The starting design is a nanobody that sits against a mostly helical surface of an antitoxin SocA-like Panacea domain-containing protein from Campylobacterales. Every structure and outcome here comes from prediction and scoring, not from measurement.

Target: MEAMEIAKYFLFLARNREAGNTISNLKIQKMLYYAQGYSLCLFEKPLFSDRIEAWKHGPVVKTIYKQFKKYGLDSISFDELSNFNTDSIANNKEIQELLVFIFNKYGSMSA

Starting nanobody: QVKLQESGGGLVQPGGSLRLSCASSVPLSILFYMGWYRQAPGKQRELVAGILLGGSTIYADSVKGRFTISRDDAKNTVFLQMNSLTTEDTAVYYCNANRPDGEPGDLYWGQGTQVTVSS

Predicted starting complex, target first:
């Protein structure tokens, strides 16, 4: 899979929660990092092929940073989900379950 | 804090079956992942099967169609049904689970149970 698809799924999960569930670029990067770590440790395969780079303030997926840097520290707009299709993740139940687990565990933590 | 106890290993003929059990000291509902790894002499430990809290399963290609992982939340136990065994399946089988409050690589491991497939 590509990291942008995983990132948008996390945003999709945030939209489907109660009002006040928002997600920043920094939070997305943290969740991508842990999701990749869990996939490598538990399933012995990468979740996404995108590289995680070591930047000054932590691990970063470059394409995700470029897409969402316009929000700075603020919440990413749900307009980013325009025409987003969840089918590839929904049809892969182990990935869906991993992403829900990551979102629930790390989505409320401070970055 | 989480203890995992494997049982059900032993000696079996090629083509035979065994059922492994892994009892957890905590409810399975607090563990996202439970699974089975195996290690043959001189080899790296490898994934055999995993089961997620929501019921999704993962299998290594070498065991698909022959092995079935399942869970019984009332018994706090995960099972590995192993059918059509071959000598290639001879290994120590370890149960594992994720640590709820740990890093991704922080897993609980059982002590292992020996499975030997031999004539």
């Amino acid at each position: 899979m590509e990291a942008m698809e995983i990132a948008k799924y996390f945003l999709f999960l945030a939209r489907n929660r109660e009002a006040g569930n928002t997600i920043s670029n920094l939070k997305i990067q943290k969740m991508l990092y842990y999701a990749q770590g869990y996939s490598l440790c538990l399933f012995e395969k990468p979740l996404f092929s995108d590289r995680i780079e070591a930047w000054k303030h932590g691990p970063v997926v470059k394409t995700i940073y470029k897409q969402f840097k316009k929000y700075g520290l603020d919440s990413i707009s749900f307009d980013e989900l325009s025409n987003f299709n969840t089918d590839s993740i929904a049809n892969n139940k182990e990935i869906q379950e991993l992403l829900v687990f990551i979102f629930n565990k790390y989505g409320s933590m401070s970055a | 804090q989480v203890k995992l106890q494997e049982s059900g290993g032993g000696l079996v003929q090629p083509g035979g079956s065994l059922r492994l059990s892994c009892a957890s000291s905590v409810p399975l509902s607090i563990l996202f992942y439970m699974g089975w790894y195996r290690q043959a002499p001189g080899k790296q430990r490898e994934l055999v099967a995993g089961i997620l809290l929501g019921g999704s399963t993962i299998y290594a290609d070498s065991v698909k169609g022959r092995f079935t992982i399942s869970r019984d939340d009332a018994k706090n136990t995960v099972f590995l049904q192993m059918n059509s065994l071959t000598t290639e399946d001879t290994a120590v089988y370890y149960c594992n689970a994720n640590r709820p409050d740990g890093e991704p690589g922080d897993l609980y491991w059982g002590q292992g149970t020996q499975v030997t497939v031999s004539s």

Numbering runs sequentially along each chain. The nanobody's CDR1 covers target Leu42, Leu98 and Phe101, while CDR2 lies against target Phe43, Lys93, Glu94 and Glu97. CDR3 reaches target Tyr34, Gly37, Tyr38 and Lys105, and the framework meets target Cys41 and Glu44. Each round makes substitutions in the reference, the best nanobody so far.

## Round 1: position 58

What follows from changing isoleucine 58 to glycine, where CDR2 packs against target Phe43 and Glu94? Predicted affinity decreases sharply, and no reliable pose emerges. Removing the side chain probably uncovers the target's aromatic ring.

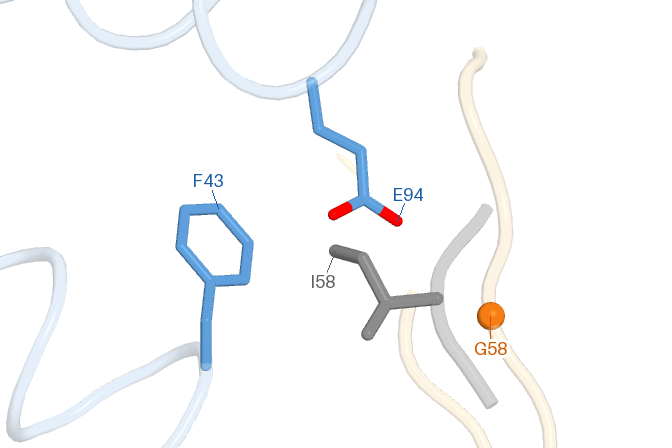
Isoleucine 58 to glycine near target Phe43 and Glu94, with the old side chain gray, the new one orange and target residues blue. These views use one predicted model apiece and draw its polar contacts as dashes; only those that persist from model to model count as bonds in the text.

## Round 2: position 33

Tyr33 in CDR1 rests on target Leu42, so how does tyrosine 33 to arginine fare? It underperforms badly in silico, with no dependable placement. A flexible, charged side chain is likely a poor partner for leucine.

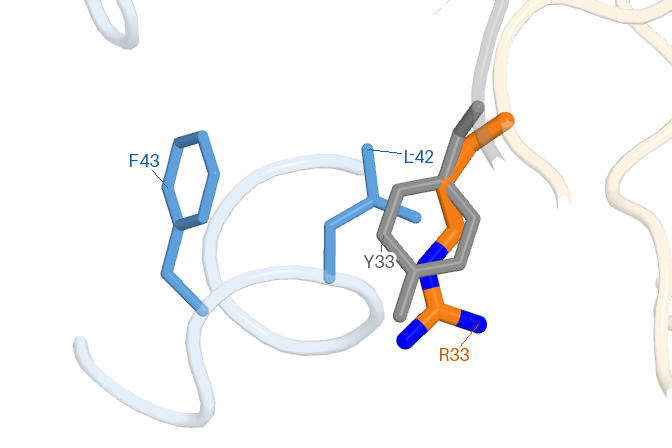
Tyrosine 33 to arginine beside target Leu42 and Phe43.

## Round 3: positions 55 and 103

Gly55 grazes target Glu97, and Glu103 grazes target Tyr34. What do glycine 55 to leucine and glutamate 103 to aspartate do together? The variant is expected to be a weaker binder, and its pose is uncertain. Such faint original contacts do not explain the loss.

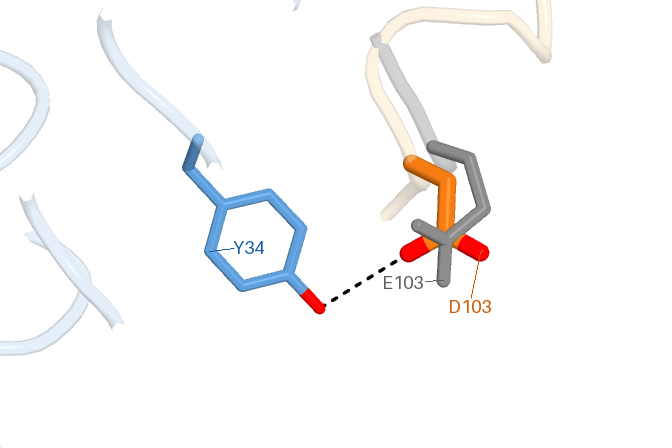
Glutamate 103 to aspartate near target Tyr34.

## Round 4: positions 33 and 54

How does tyrosine 33 to leucine, over target Leu42, combine with glycine 54 to aspartate, at the edge of target Glu97? The pair is inferior by the score and cannot be placed with confidence. Leucine may cover less than the ring does, or aspartate may repel the target's glutamate.

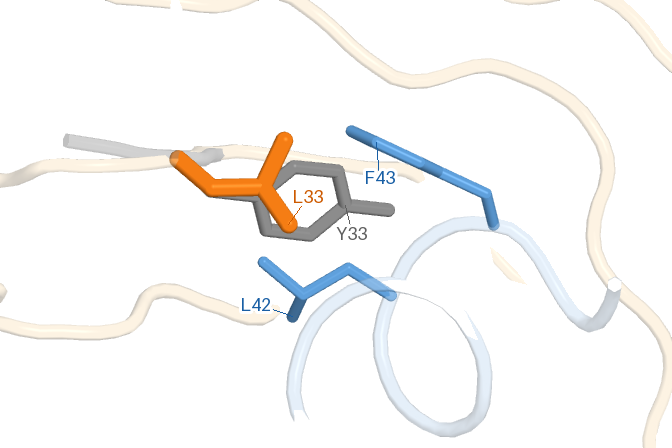
Tyrosine 33 to leucine, laid onto the reference pose near target Leu42 and Phe43.

## Round 5: position 33

What about tyrosine 33 to glycine, at the same contact with target Leu42? Predicted affinity decreases steeply, leaving no trustworthy pose. Glycine adds neither charge nor bulk, which suggests that losing the tyrosine is harmful in itself.

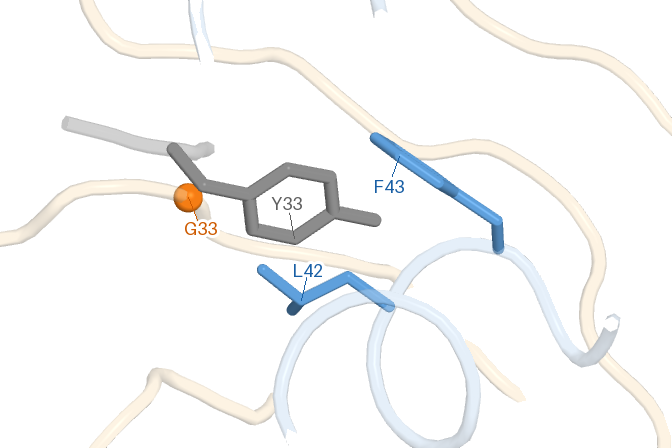
Tyrosine 33 to glycine beside target Leu42 and Phe43.

## Round 6: positions 33 and 56

Ser56 packs against target Lys93 and Glu94 and hydrogen-bonds to target Glu97. What happens when serine 56 to threonine accompanies tyrosine 33 to arginine, over target Leu42? The variant underperforms in silico and finds no settled position. The arginine could account for this alone, so threonine's effect stays unclear.

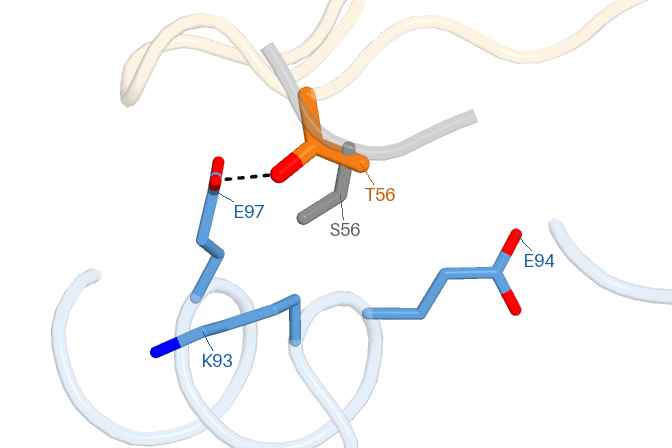
Serine 56 to threonine among target Lys93, Glu94 and Glu97.

## Round 7: positions 53 and 105

Leu53 brushes target Glu97, and Gly105 brushes target Cys41. Where do leucine 53 to isoleucine and glycine 105 to asparagine lead? The result is expected to be a weaker binder, with an unresolved pose. The contacts offer little explanation, though either substitution could alter its loop's shape.

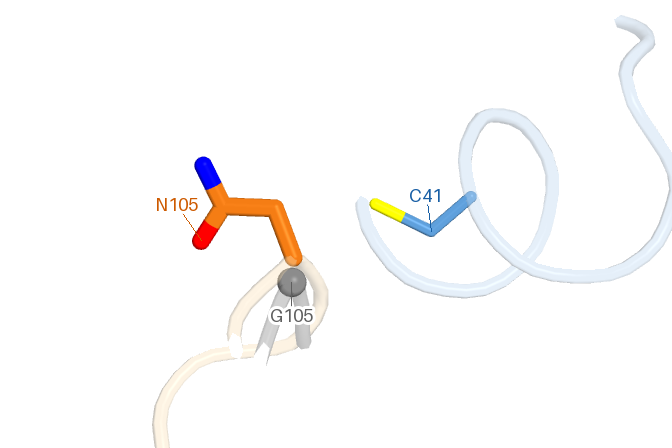
Glycine 105 to asparagine near target Cys41.

## Round 8: positions 53 and 102

How do leucine 53 to tyrosine and glycine 102 to alanine fare, when the old residues only skim target Glu97 and target Tyr38 and Lys105, respectively? The pair is far inferior by the score, and no convincing complex forms. Added bulk may crowd either loop, but the effects cannot be separated.

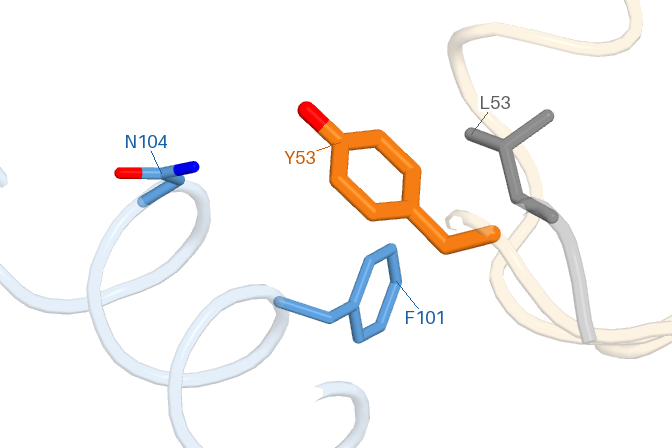
Leucine 53 to tyrosine near target Phe101 and Asn104.

## Round 9: position 103

Glu103 makes only glancing contact with target Tyr34, so what does glutamate 103 to glycine do? Predicted affinity increases, and this variant becomes the reference. Gly103 lightly touches target Tyr38 and Tyr106, while the backbone of neighboring Gly102 gains a hydrogen bond to target Tyr38. Shedding the side chain probably lets CDR3 settle into place.

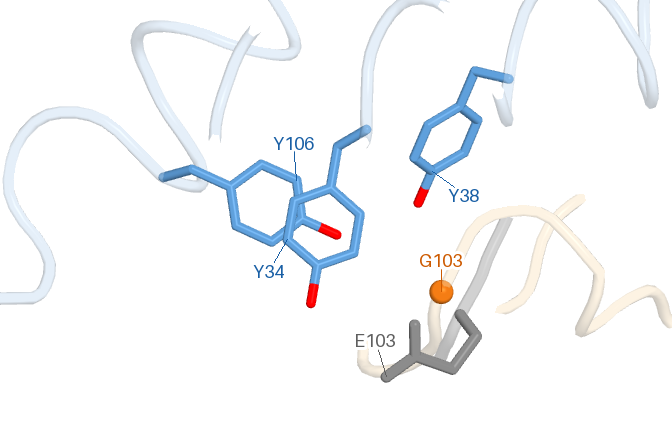
Glutamate 103 to glycine with target Tyr34, Tyr38 and Tyr106.

## Round 10: position 103

With Gly103 just reaching target Tyr38 and Tyr106, what comes of glycine 103 to leucine? The variant is expected to be a much weaker binder and has no reliable pose. Although leucine often suits aromatic neighbors, this turn seems to lack room for it.

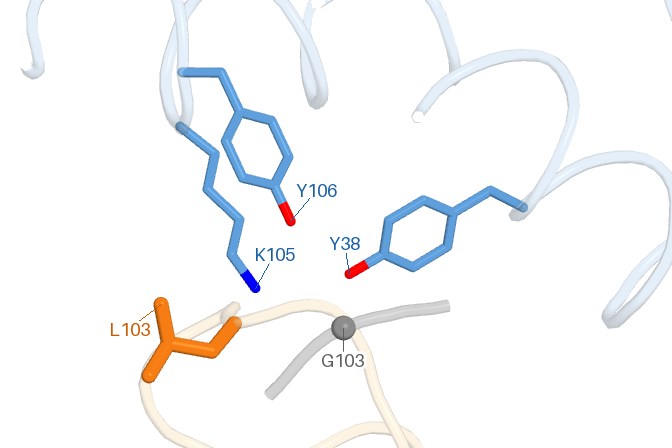
Glycine 103 to leucine, laid onto the reference pose near target Tyr38, Lys105 and Tyr106.

## Round 11: positions 58 and 100

Ile58 now packs against target Phe43, and the backbone of Pro100 hydrogen-bonds to target Lys105. What do isoleucine 58 to leucine and proline 100 to valine bring? The pair outperforms by a wide margin in silico, and both enter the reference.

Leu58 contacts target Phe43 and Glu94, while Val100 keeps the backbone bond and adds packing against target Phe101. The nanobody's Phe32, Ser56 and Asn98 also gain packing on target Tyr38, Glu97 and Leu42, respectively. Fuller coverage of the two target phenylalanines plausibly helps, though neither substitution can be credited alone.

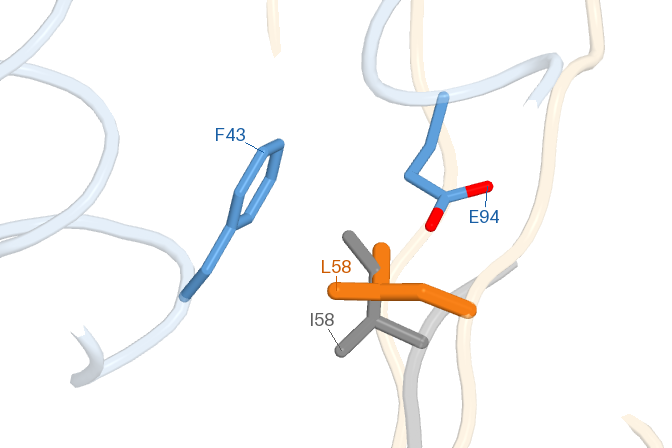
Isoleucine 58 to leucine against target Phe43 and Glu94.

## Round 12: positions 52 and 102

Leu52 lies on target Phe43, Glu94 and Glu97, and the Gly102 backbone bonds to target Tyr38 and Lys105. How do leucine 52 to alanine and glycine 102 to glutamine compare? Predicted affinity decreases greatly.

Gln102 retains both bonds, but Ala52 reaches only target Glu97. The nanobody also loses Phe32's packing on target Tyr38, Leu47's on target Glu44, and Tyr33's hydrogen bond to the target Leu42 backbone. Lost hydrophobic cover at 52 is a likely cause, though glutamine may contribute.

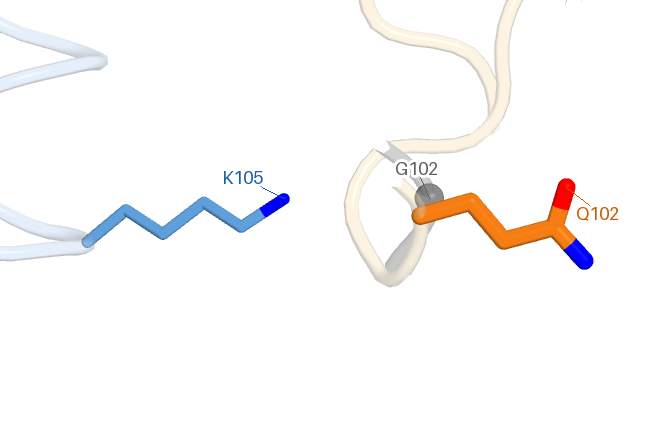
Glycine 102 to glutamine beside target Lys105.

## Round 13: positions 52 and 53

What results from leucine 52 to threonine, on target Phe43, Glu94 and Glu97, together with leucine 53 to tryptophan, where the backbone bonds to target Glu97? By the score, the variant is greatly inferior.

Thr52 trades its packing for a hydrogen bond to target Glu97, and Trp53 merely grazes target Glu97 and Phe101. The nanobody's Phe32 gains target Glu97 but loses Tyr38, and Ser56 loses its backbone-mediated bonds to target Lys93 and Glu97. The new polar contact apparently cannot repay the disruption around CDR2.

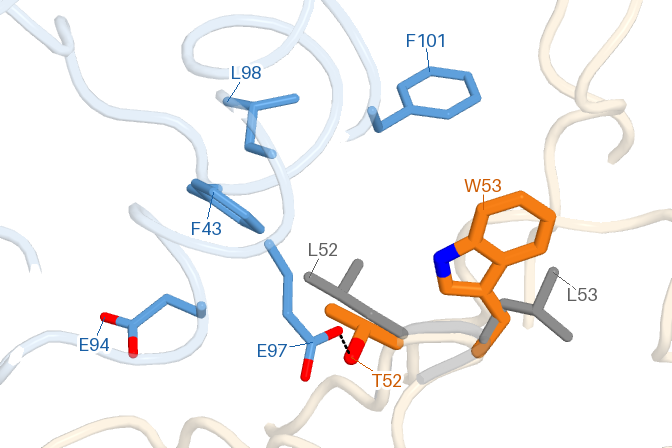
Leucine 52 to threonine and leucine 53 to tryptophan near target Phe43, Glu94, Glu97, Leu98 and Phe101.

## Round 14: position 30

Ile30 in CDR1 has no lasting contact with the target, so what does isoleucine 30 to valine do? Predicted affinity is essentially unchanged, and the reference stays. Val30 also remains clear of the target, which probably explains the tolerance.

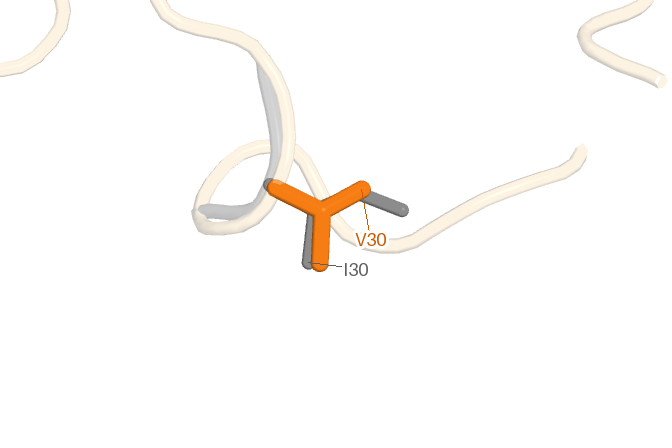
Isoleucine 30 to valine, with no target residue close enough to draw.

## Round 15: positions 57 and 103

Thr57 brushes target Glu94, and Gly103 brushes target Tyr38 and Tyr106. How do threonine 57 to valine and glycine 103 to alanine fare? They perform about level with the reference in silico and are not kept. Val57 still grazes target Glu94, Ala103 grazes only target Tyr38, and the nanobody's Asn98 stops packing on target Leu42. A methyl group seems small enough for position 103.

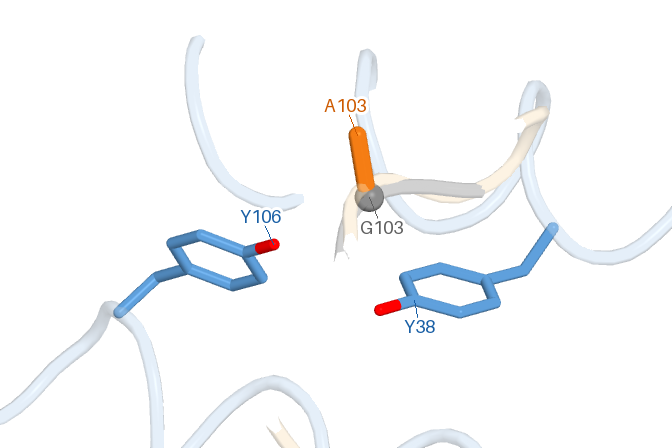
Glycine 103 to alanine near target Tyr38 and Tyr106.

## Round 16: positions 33 and 56

Tyr33 both packs on and hydrogen-bonds to target Leu42, while Ser56 nestles among target Lys93, Glu94 and Glu97, bonding to Lys93 and Glu97. What follows from tyrosine 33 to glycine with serine 56 to asparagine? The variant is expected to be a far weaker binder, with no credible pose. Losing the tyrosine probably suffices, as in round 5, so asparagine cannot be judged separately.

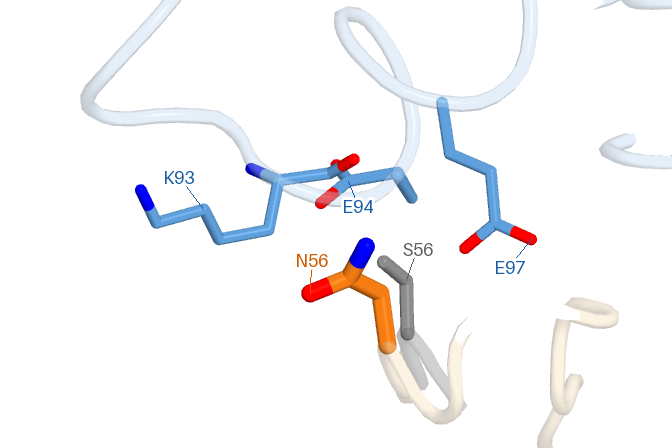
Serine 56 to asparagine, laid onto the reference pose among target Lys93, Glu94 and Glu97.

## What the predictions favor

The best design overall comes from round 11 and carries glutamate 103 to glycine, isoleucine 58 to leucine and proline 100 to valine. Its interface is confidently modelled, and it is expected to be a much stronger binder than the starting design.

Final nanobody: QVKLQESGGGLVQPGGSLRLSCASSVPLSILFYMGWYRQAPGKQRELVAGILLGGSTLYADSVKGRFTISRDDAKNTVFLQMNSLTTEDTAVYYCNANRVDGGPGDLYWGQGTQVTVSS

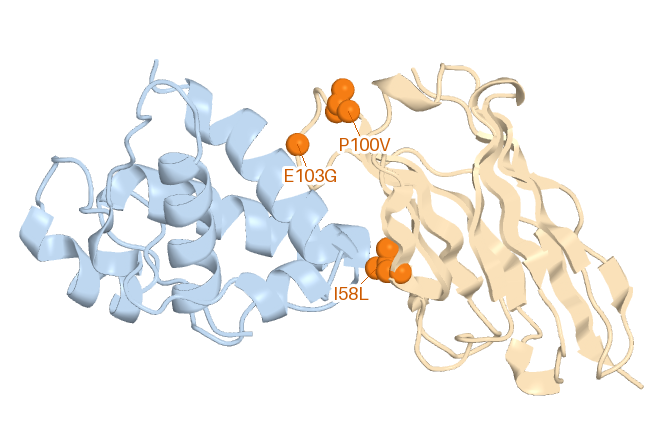
The final complex, with the target pale blue, the nanobody pale orange and side chains that differ from the start as orange spheres.

The predictions favor aromatic and aliphatic cover over the target's hydrophobic patch. The nanobody's Phe32 spans target Tyr38, Leu42, Leu98 and Phe101, and Tyr33 offers target Leu42 both a ring and a hydrogen bond. Leu52 and Leu58 cover target Phe43, and Val100 meets target Phe101.

Polar contacts surround this core. Nanobody Ser56 and the backbone at 53 and 54 bond to target Glu97, framework Arg45 forms a salt bridge with target Glu44, and the CDR3 backbone bonds to target Tyr38 and Lys105. That loop appears to prefer glycine or alanine at 103, beside Pro104, which rests on target Tyr34, Gly37 and Tyr38.

The predictions argue against replacing the nanobody's Tyr33, stripping the side chain at 58 or adding bulk at 103. Shrinking Leu52, placing large aromatics at 53 and enlarging Gly102 also look unfavorable, although that evidence comes only from paired substitutions.